Side-chain substitutions in a minibinder against a Pseudogymnoascus OTU enzyme

Our target was the ubiquitin thioesterase OTU from Pseudogymnoascus, or possibly one domain of it: MAEDTPELPLPDRGATLVMRVMPDDNSCLFRAFAAAVLPGDDLSMLELRSLVASQIQEEPDVYTKVVLDNRTPDDYCRWIQTEDAWGGAIELAILSKHFKIEVCSIDVQTLRIDRFNEGSPIRCILVYSGIHYDTIVQSPSDPPHTIADNPPELDKRVWDSYDDDILIKAQQLCKVLQGKHYFTNVGEMAIRCTSCGWVGYGEAMAAGHAQETGHYDMVEQKS

Our starting design was a minibinder of 65 residues: MPLFGKKPSDFDSEEEILAYFVEHVRARLEINKGLFPGRTEEQLIADLFRLYFIFVRAFREERAR

Folding the sequences together gives this model.
Amino acid sequence: MAEDTPELPLPDRGATLVMRVMPDDNSCLFRAFAAAVLPGDDLSMLELRSLVASQIQEEPDVYTKVVLDNRTPDDYCRWIQTEDAWGGAIELAILSKHFKIEVCSIDVQTLRIDRFNEGSPIRCILVYSGIHYDTIVQSPSDPPHTIADNPPELDKRVWDSYDDDILIKAQQLCKVLQGKHYFTNVGEMAIRCTSCGWVGYGEAMAAGHAQETGHYDMVEQKS
Amino acid sequence: MPLFGKKPSDFDSEEEILAYFVEHVRARLEINKGLFPGRTEEQLIADLFRLYFIFVRAFREERAR
Repeated sequence: MAEDTPELPLPDRGATLVMRVMPDDNSCLFRAFAAAVLPGDDLSMLELRSLVASQIQEEPDVYTKVVLDNRTPDDYCRWIQTEDAWGGAIELAILSKHFKIEVCSIDVQTLRIDRFNEGSPIRCILVYSGIHYDTIVQSPSDPPHTIADNPPELDKRVWDSYDDDILIKAQQLCKVLQGKHYFTNVGEMAIRCTSCGWVGYGEAMAAGHAQETGHYDMVEQKS
Repeated sequence: MPLFGKKPSDFDSEEEILAYFVEHVRARLEINKGLFPGRTEEQLIADLFRLYFIFVRAFREERAR
């Protein structure tokens, strides 16, 4: 997986665009964010989790029980500070606001870009593969810029938010990842609605059925 | 990528994952409408099902180890 990651030449930048792969653990979102925003910083994953908890506690009118998946702010903050808790969109929204950076998360399956804290002067770019987060960086390189073999200490990890070209290039890199199936594909999964016995394939048909019937109880249909 | 704040090891069975998803999905949909105003409701529902189906497969993979 990591050894086969694509490298996109950026000859106009003297560089290669590459994905830095994060450890596949419960903290991968926090690691991917830190790799972009805090390079060389000794801030631990527990310290990032504590920062998220602190921000939730400072804005209780924003981070209500409804927003926090039916957890009170105290329960959620206790949970997110454990090493077993996985981060998601709420954590990216909080971290991007705190560090005053736009976080652009590119979904490998759909190529959609989710922007957190839009309007910030600088941006970083993360890759979302369905179960994992990684970081896109610009590695200085020699012509023809097809190989990123310089050490990660030389990476450019943040860009001006008006640099739309780097988002286009990152999306191109993610399109290569998509073609290599660097995401969990459930679009051809046979599924069954347990309420009524309807059978379909993948999340798009499941969404249609749920809209028509109000049934959300879908399971994989085994052969 | 959590399922509404939980990870695969938080569940004992696929039946528990389904019950949890059904219990919370409508509330999460309303939140996501605010977070992603450019997406249609059908797109948002599809995204939630994708997350759930991926989560169930991750659960199976963890148990297979």

Let us begin with the site. The binder's second helix set F49 and F53 against a largely nonpolar target surface that included V186, M189, I191, A206, Y216 and M218. Around them, binder D47 and R50 formed salt bridges with target R112 and D107, respectively, and binder R57 and R60 both paired with target E220. The first helix ran past target Y216 toward V66 and V67, while the binder's N-terminal loop lay against target W86.

Nothing here was measured; every structure and outcome was predicted. Each variant was made from the best design so far, the incumbent, and compared with it.

If I45V+F49D+R60P were made, binding would probably be severely compromised. Binder F49 had nestled among target E203, A206, A207, A210, Y216 and M218, with binder I45 against target A207 and Q211. The variant could not be placed reliably, so we can only infer the cause. Aspartate would bring a charge into a greasy patch, while proline would remove the salt bridge to target E220 and might distort the helix.

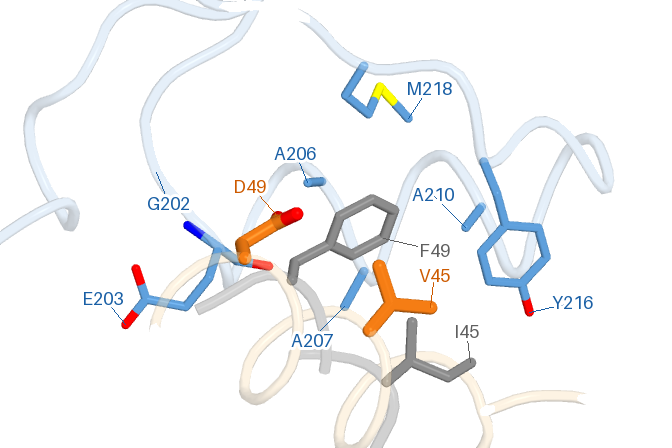
F49D and I45V are overlaid on the earlier pose near target A206, A207 and Y216, with old side chains gray, new ones orange and target residues blue. Each close-up shows one of several predicted models, with close polar atoms joined by dashes; only those that persist from model to model count as bonds in the text.

Following I31V, the target was predicted to be bound better than by the incumbent. In the binder's first helix, valine rested on target V66 and V67, just as isoleucine had. The shorter branched side chain may have fitted more comfortably, though the unchanged contacts did not explain the gain. This variant became the incumbent.

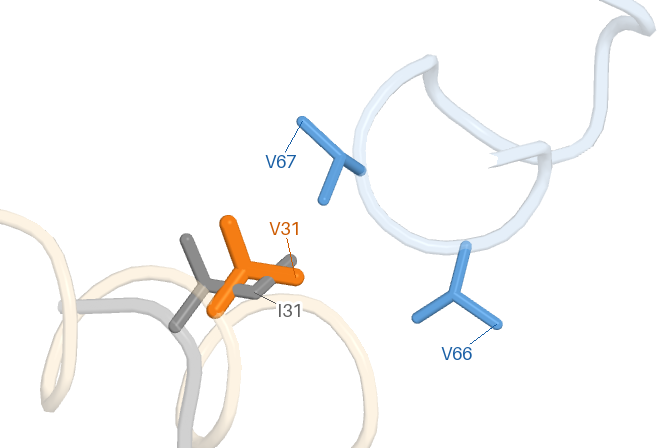
I31V is shown beside target V66 and V67.

It was F49W that came next, and the result was a far looser predicted binder. Tryptophan kept contact with target E203, A206, Y216 and M218 but lost A207 and A210, and several contacts shifted elsewhere. Here we can blame a single substitution. Since both rings are aromatic, the problem was probably size or shape, and F49 stayed.

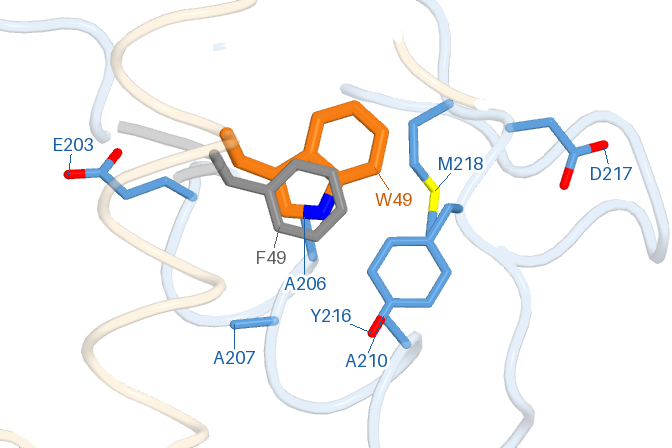
F49W is shown among target E203, A206, A207, A210, Y216 and M218.

Should P2N+H24Y+F53I+R57L be adopted, the target would be expected to be held much more weakly. Binder F53 had covered target V186, M189 and I191, while binder R57 had bonded to the backbone of target N185 and paired with E220. No trustworthy pose emerged. Losing a broad ring and a nearby positive charge was a plausible cause, but the four effects could not be separated.

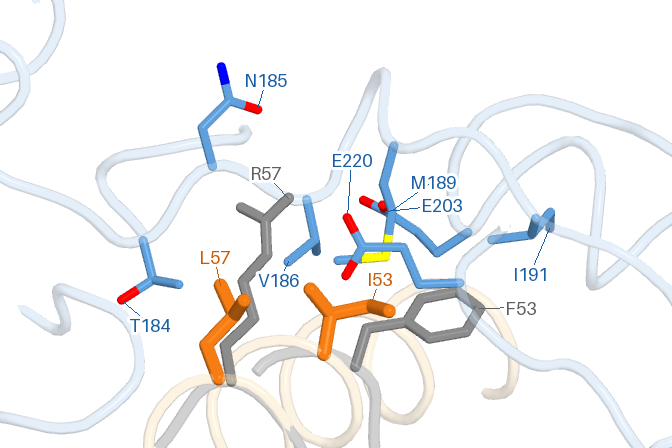
F53I and R57L are overlaid on the earlier pose near target N185, M189, I191 and E220.

If we made G5L+E42D+F53L, binding would probably suffer badly. The backbone of binder G5 had hydrogen-bonded to target D69 and R71, and binder E42 had touched target Q211. The new arrangement was uncertain, but leucine might have restricted the loop at position 5 or underfilled the space left by the ring at 53.

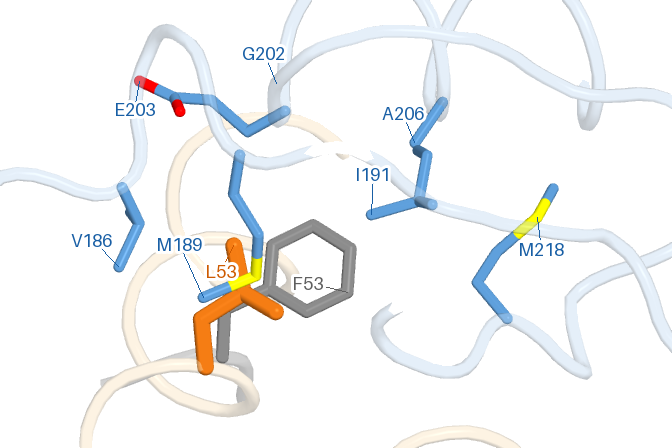
F53L is overlaid on the earlier pose among target V186, M189, I191 and M218.

Following M1E+F49L+F53Y+R60E, predicted binding was far worse than the incumbent's. Both of the binder's central phenylalanines changed, as did M1, which had lain against target G88, Y128 and Y133. Glutamate at 60 would also face target E220 with a like charge. Without a dependable model of the complex, any of these could have been responsible.

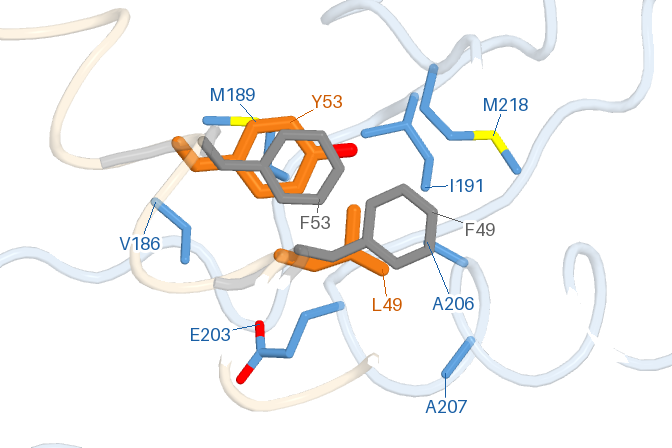
F53Y and F49L are overlaid on the earlier pose near target V186, I191, A206 and M218.

Next it was P2T+V22S+Q43E under evaluation, and it gave a tighter predicted binder. Binder residue 2 moved from target W86 and G87 to W79, and binder M1 left its old partners for target W86. Serine at 22 gave up most of valine's contact with target Y216 and D217, while glutamate at 43 added a salt bridge to target R112. This comparison alone could not assign the credit. All three substitutions joined I31V in the incumbent.

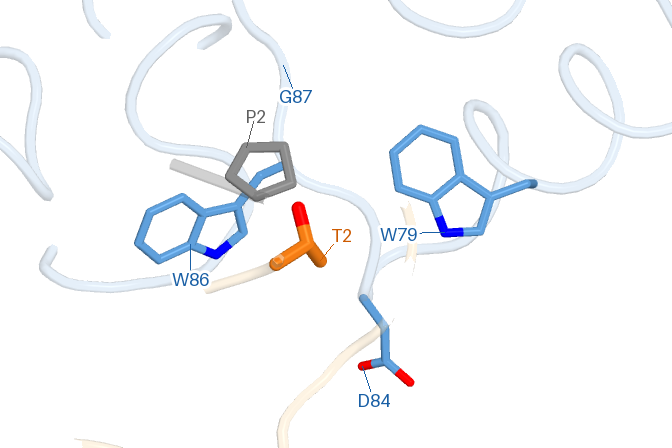
P2T is shown with target W79, D84, W86 and G87.

Should E43Q+R50K+R57F+R60Y be adopted, the predicted hold on the target would be far weaker. All four original residues had made salt bridges: binder E43 to target R112, binder R50 to target D107, and the other two to target E220. Only lysine preserved a charge, and it has less reach than arginine. The variant found no convincing placement, plausibly because so much charge pairing went at once.

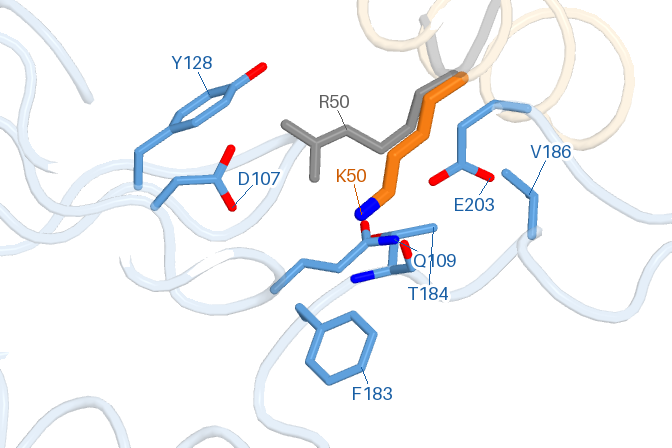
R50K is overlaid on the earlier pose near target D107, Q109 and E203.

If E41L+E43Y+R50G+Y52M were made, binding would probably be greatly impaired. Besides its salt bridge, binder R50 had hydrogen-bonded to target Q109, and binder Y52 had bonded to the backbone of target M218. I have no reliable new contacts to offer, but glycine would remove the arginine's interactions and could loosen the helix, and methionine lacks tyrosine's hydroxyl.

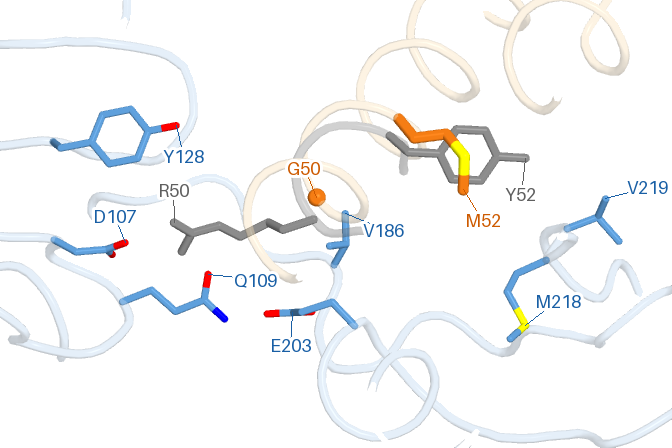
R50G and Y52M are overlaid on the earlier pose near target D107, Q109 and M218.

Following E14R+F49M+Y52W+R57E, the target was expected to be bound far less well. Binder E14 had only grazed target K222, so suspicion fell more on the other three substitutions, although the pose was unresolved. They removed the ring at 49, replaced the tyrosine that bonded to target M218, and turned an attraction to target E220 into a likely repulsion.

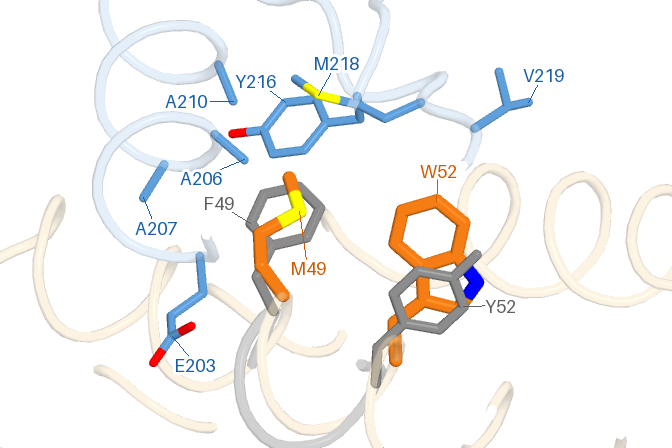
F49M and Y52W are shown with target A206, Y216, M218 and V219.

It was then the turn of T2S+H24G+R26K+L51D, which was modelled as about as tight a binder as the incumbent. Lysine at 26 still leaned on target Y216 but lost arginine's hydrogen bond to the backbone of target G214. Binder S2 brushed target W79 and W86, binder D51 brushed target Y128, and binder G24 had no stable partner. These positions seemed fairly tolerant, though opposing effects could have cancelled. The incumbent stayed.

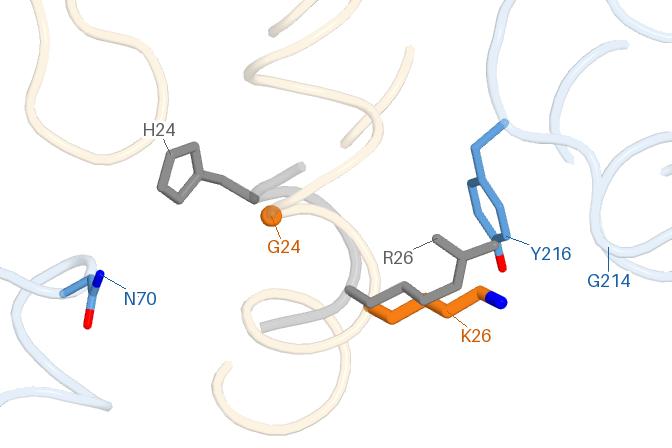
R26K and H24G are shown with target N70, G214 and Y216.

Should E43Q be adopted alone, the target would be expected to be held about equally tightly. Glutamine lost the salt bridge and scarcely reached target R112. That pairing was apparently worth little, which suggested that the earlier gain owed more to P2T, V22S or both. The incumbent kept E43.

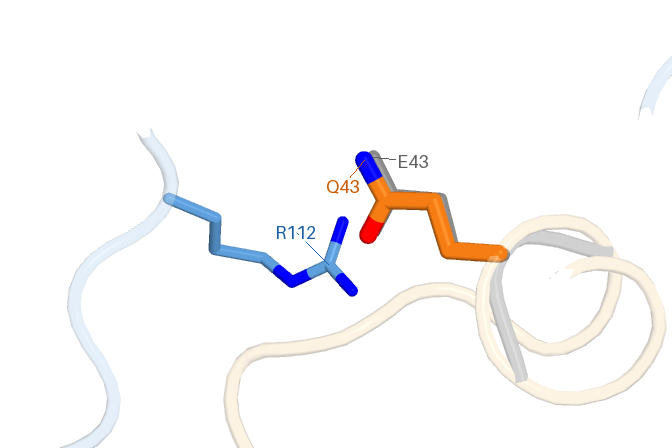
E43Q is shown beside target R112.

If E42R were made, binding would probably be almost untouched. Glutamate, early in the binder's second helix, had contacted target A207. Arginine also reached target G208 and hydrogen-bonded to Q211, but contacts lapsed elsewhere, including binder F4 against target D69. The extra local contacts brought no clear net benefit, and the variant was set aside.

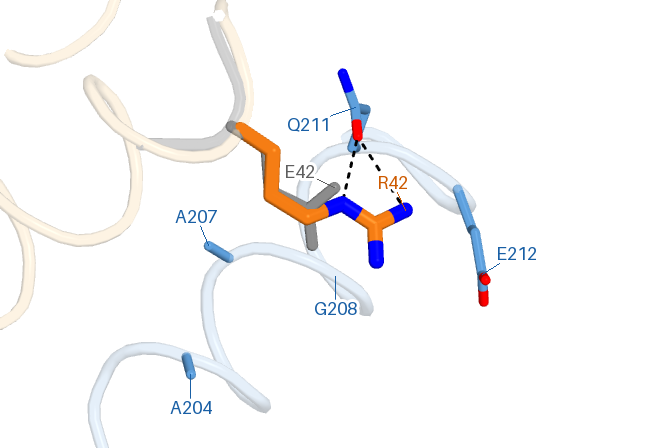
E42R is shown with target A207, G208 and Q211.

Following G5W+R50Q+F53V, computed binding fell far below the incumbent's. The backbone of binder G5 had by now been bonding to target R71 and W79, and tryptophan might have crowded that loop. Glutamine could not keep the salt bridge to target D107, and valine would cover less nonpolar surface than phenylalanine. These remained inferences, since the model did not settle on a credible complex.

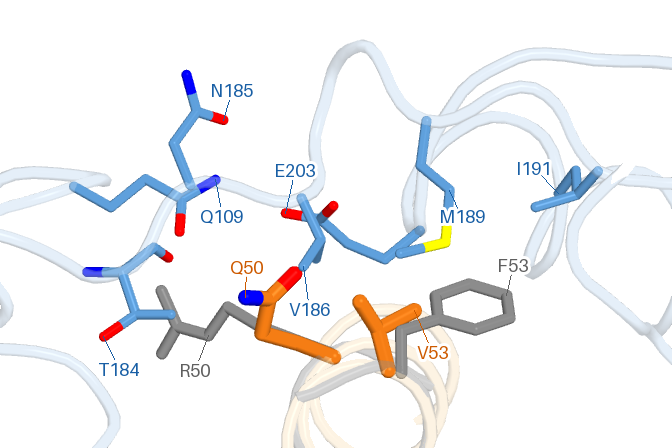
R50Q and F53V are overlaid on the earlier pose near target Q109, V186, M189 and I191.

It was Y20H+S22V+R39A+E42R that followed, and the result was a tighter predicted binder than the incumbent. Valine at 22 regained its packing against target Y216 and D217. Alanine at 39 gave up a salt bridge to target D114 but removed a positive charge from beside target R112. Binder R42 and E41 both hydrogen-bonded to target Q211, while position 20 made no lasting contact before or after. Since E42R alone had been neutral, restored packing or relieved repulsion seemed likelier explanations, though neither was isolated. All four substitutions were kept.

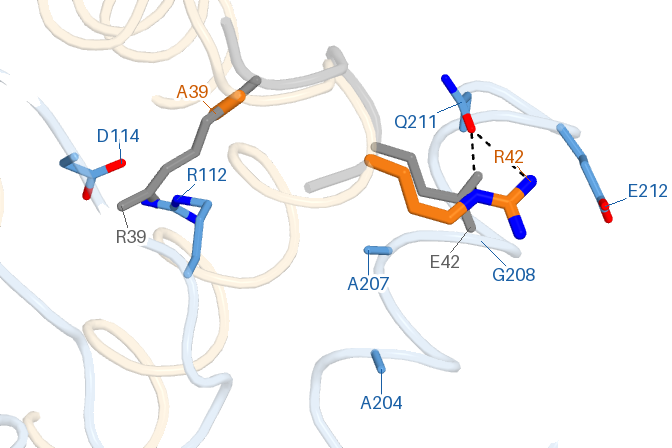
E42R and R39A are shown with target R112, D114, A207 and Q211.

That variant was the best overall, with predicted binding far better than the start's. It differed from the start by P2T+Y20H+I31V+R39A+E42R+Q43E, and its complex was modelled with confidence.

Here is its sequence: MTLFGKKPSDFDSEEEILAHFVEHVRARLEVNKGLFPGATERELIADLFRLYFIFVRAFREERAR

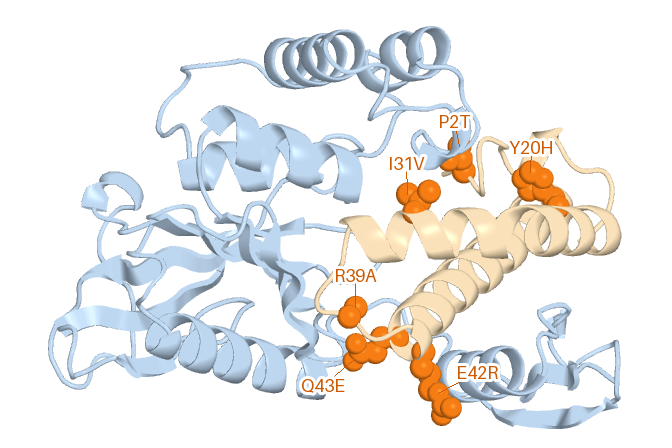
The whole final complex is shown with the target pale blue, the binder pale orange and the side chains that differ from the start as orange spheres.

So what did this target want? The predictions favored phenylalanines at binder positions 49 and 53, covering the nonpolar surface around target I191, A206 and M218. Around those rings they favored binder R50 facing target D107 and Q109, binder Y52 bonding to the target backbone, and binder R57 and R60 facing target E220. Of these positions, only 49 was changed alone, so the case for the others rested on combined substitutions.

Toward the edges, the predictions preferred valine to isoleucine at binder position 31. The best design also had valine at 22 and a small neutral residue at 39, while 42 and 43 each tolerated a change of charge. What the predictions disfavored was tryptophan at 49, along with combinations that replaced either central phenylalanine or stripped the second helix of its arginines at 50, 57 and 60.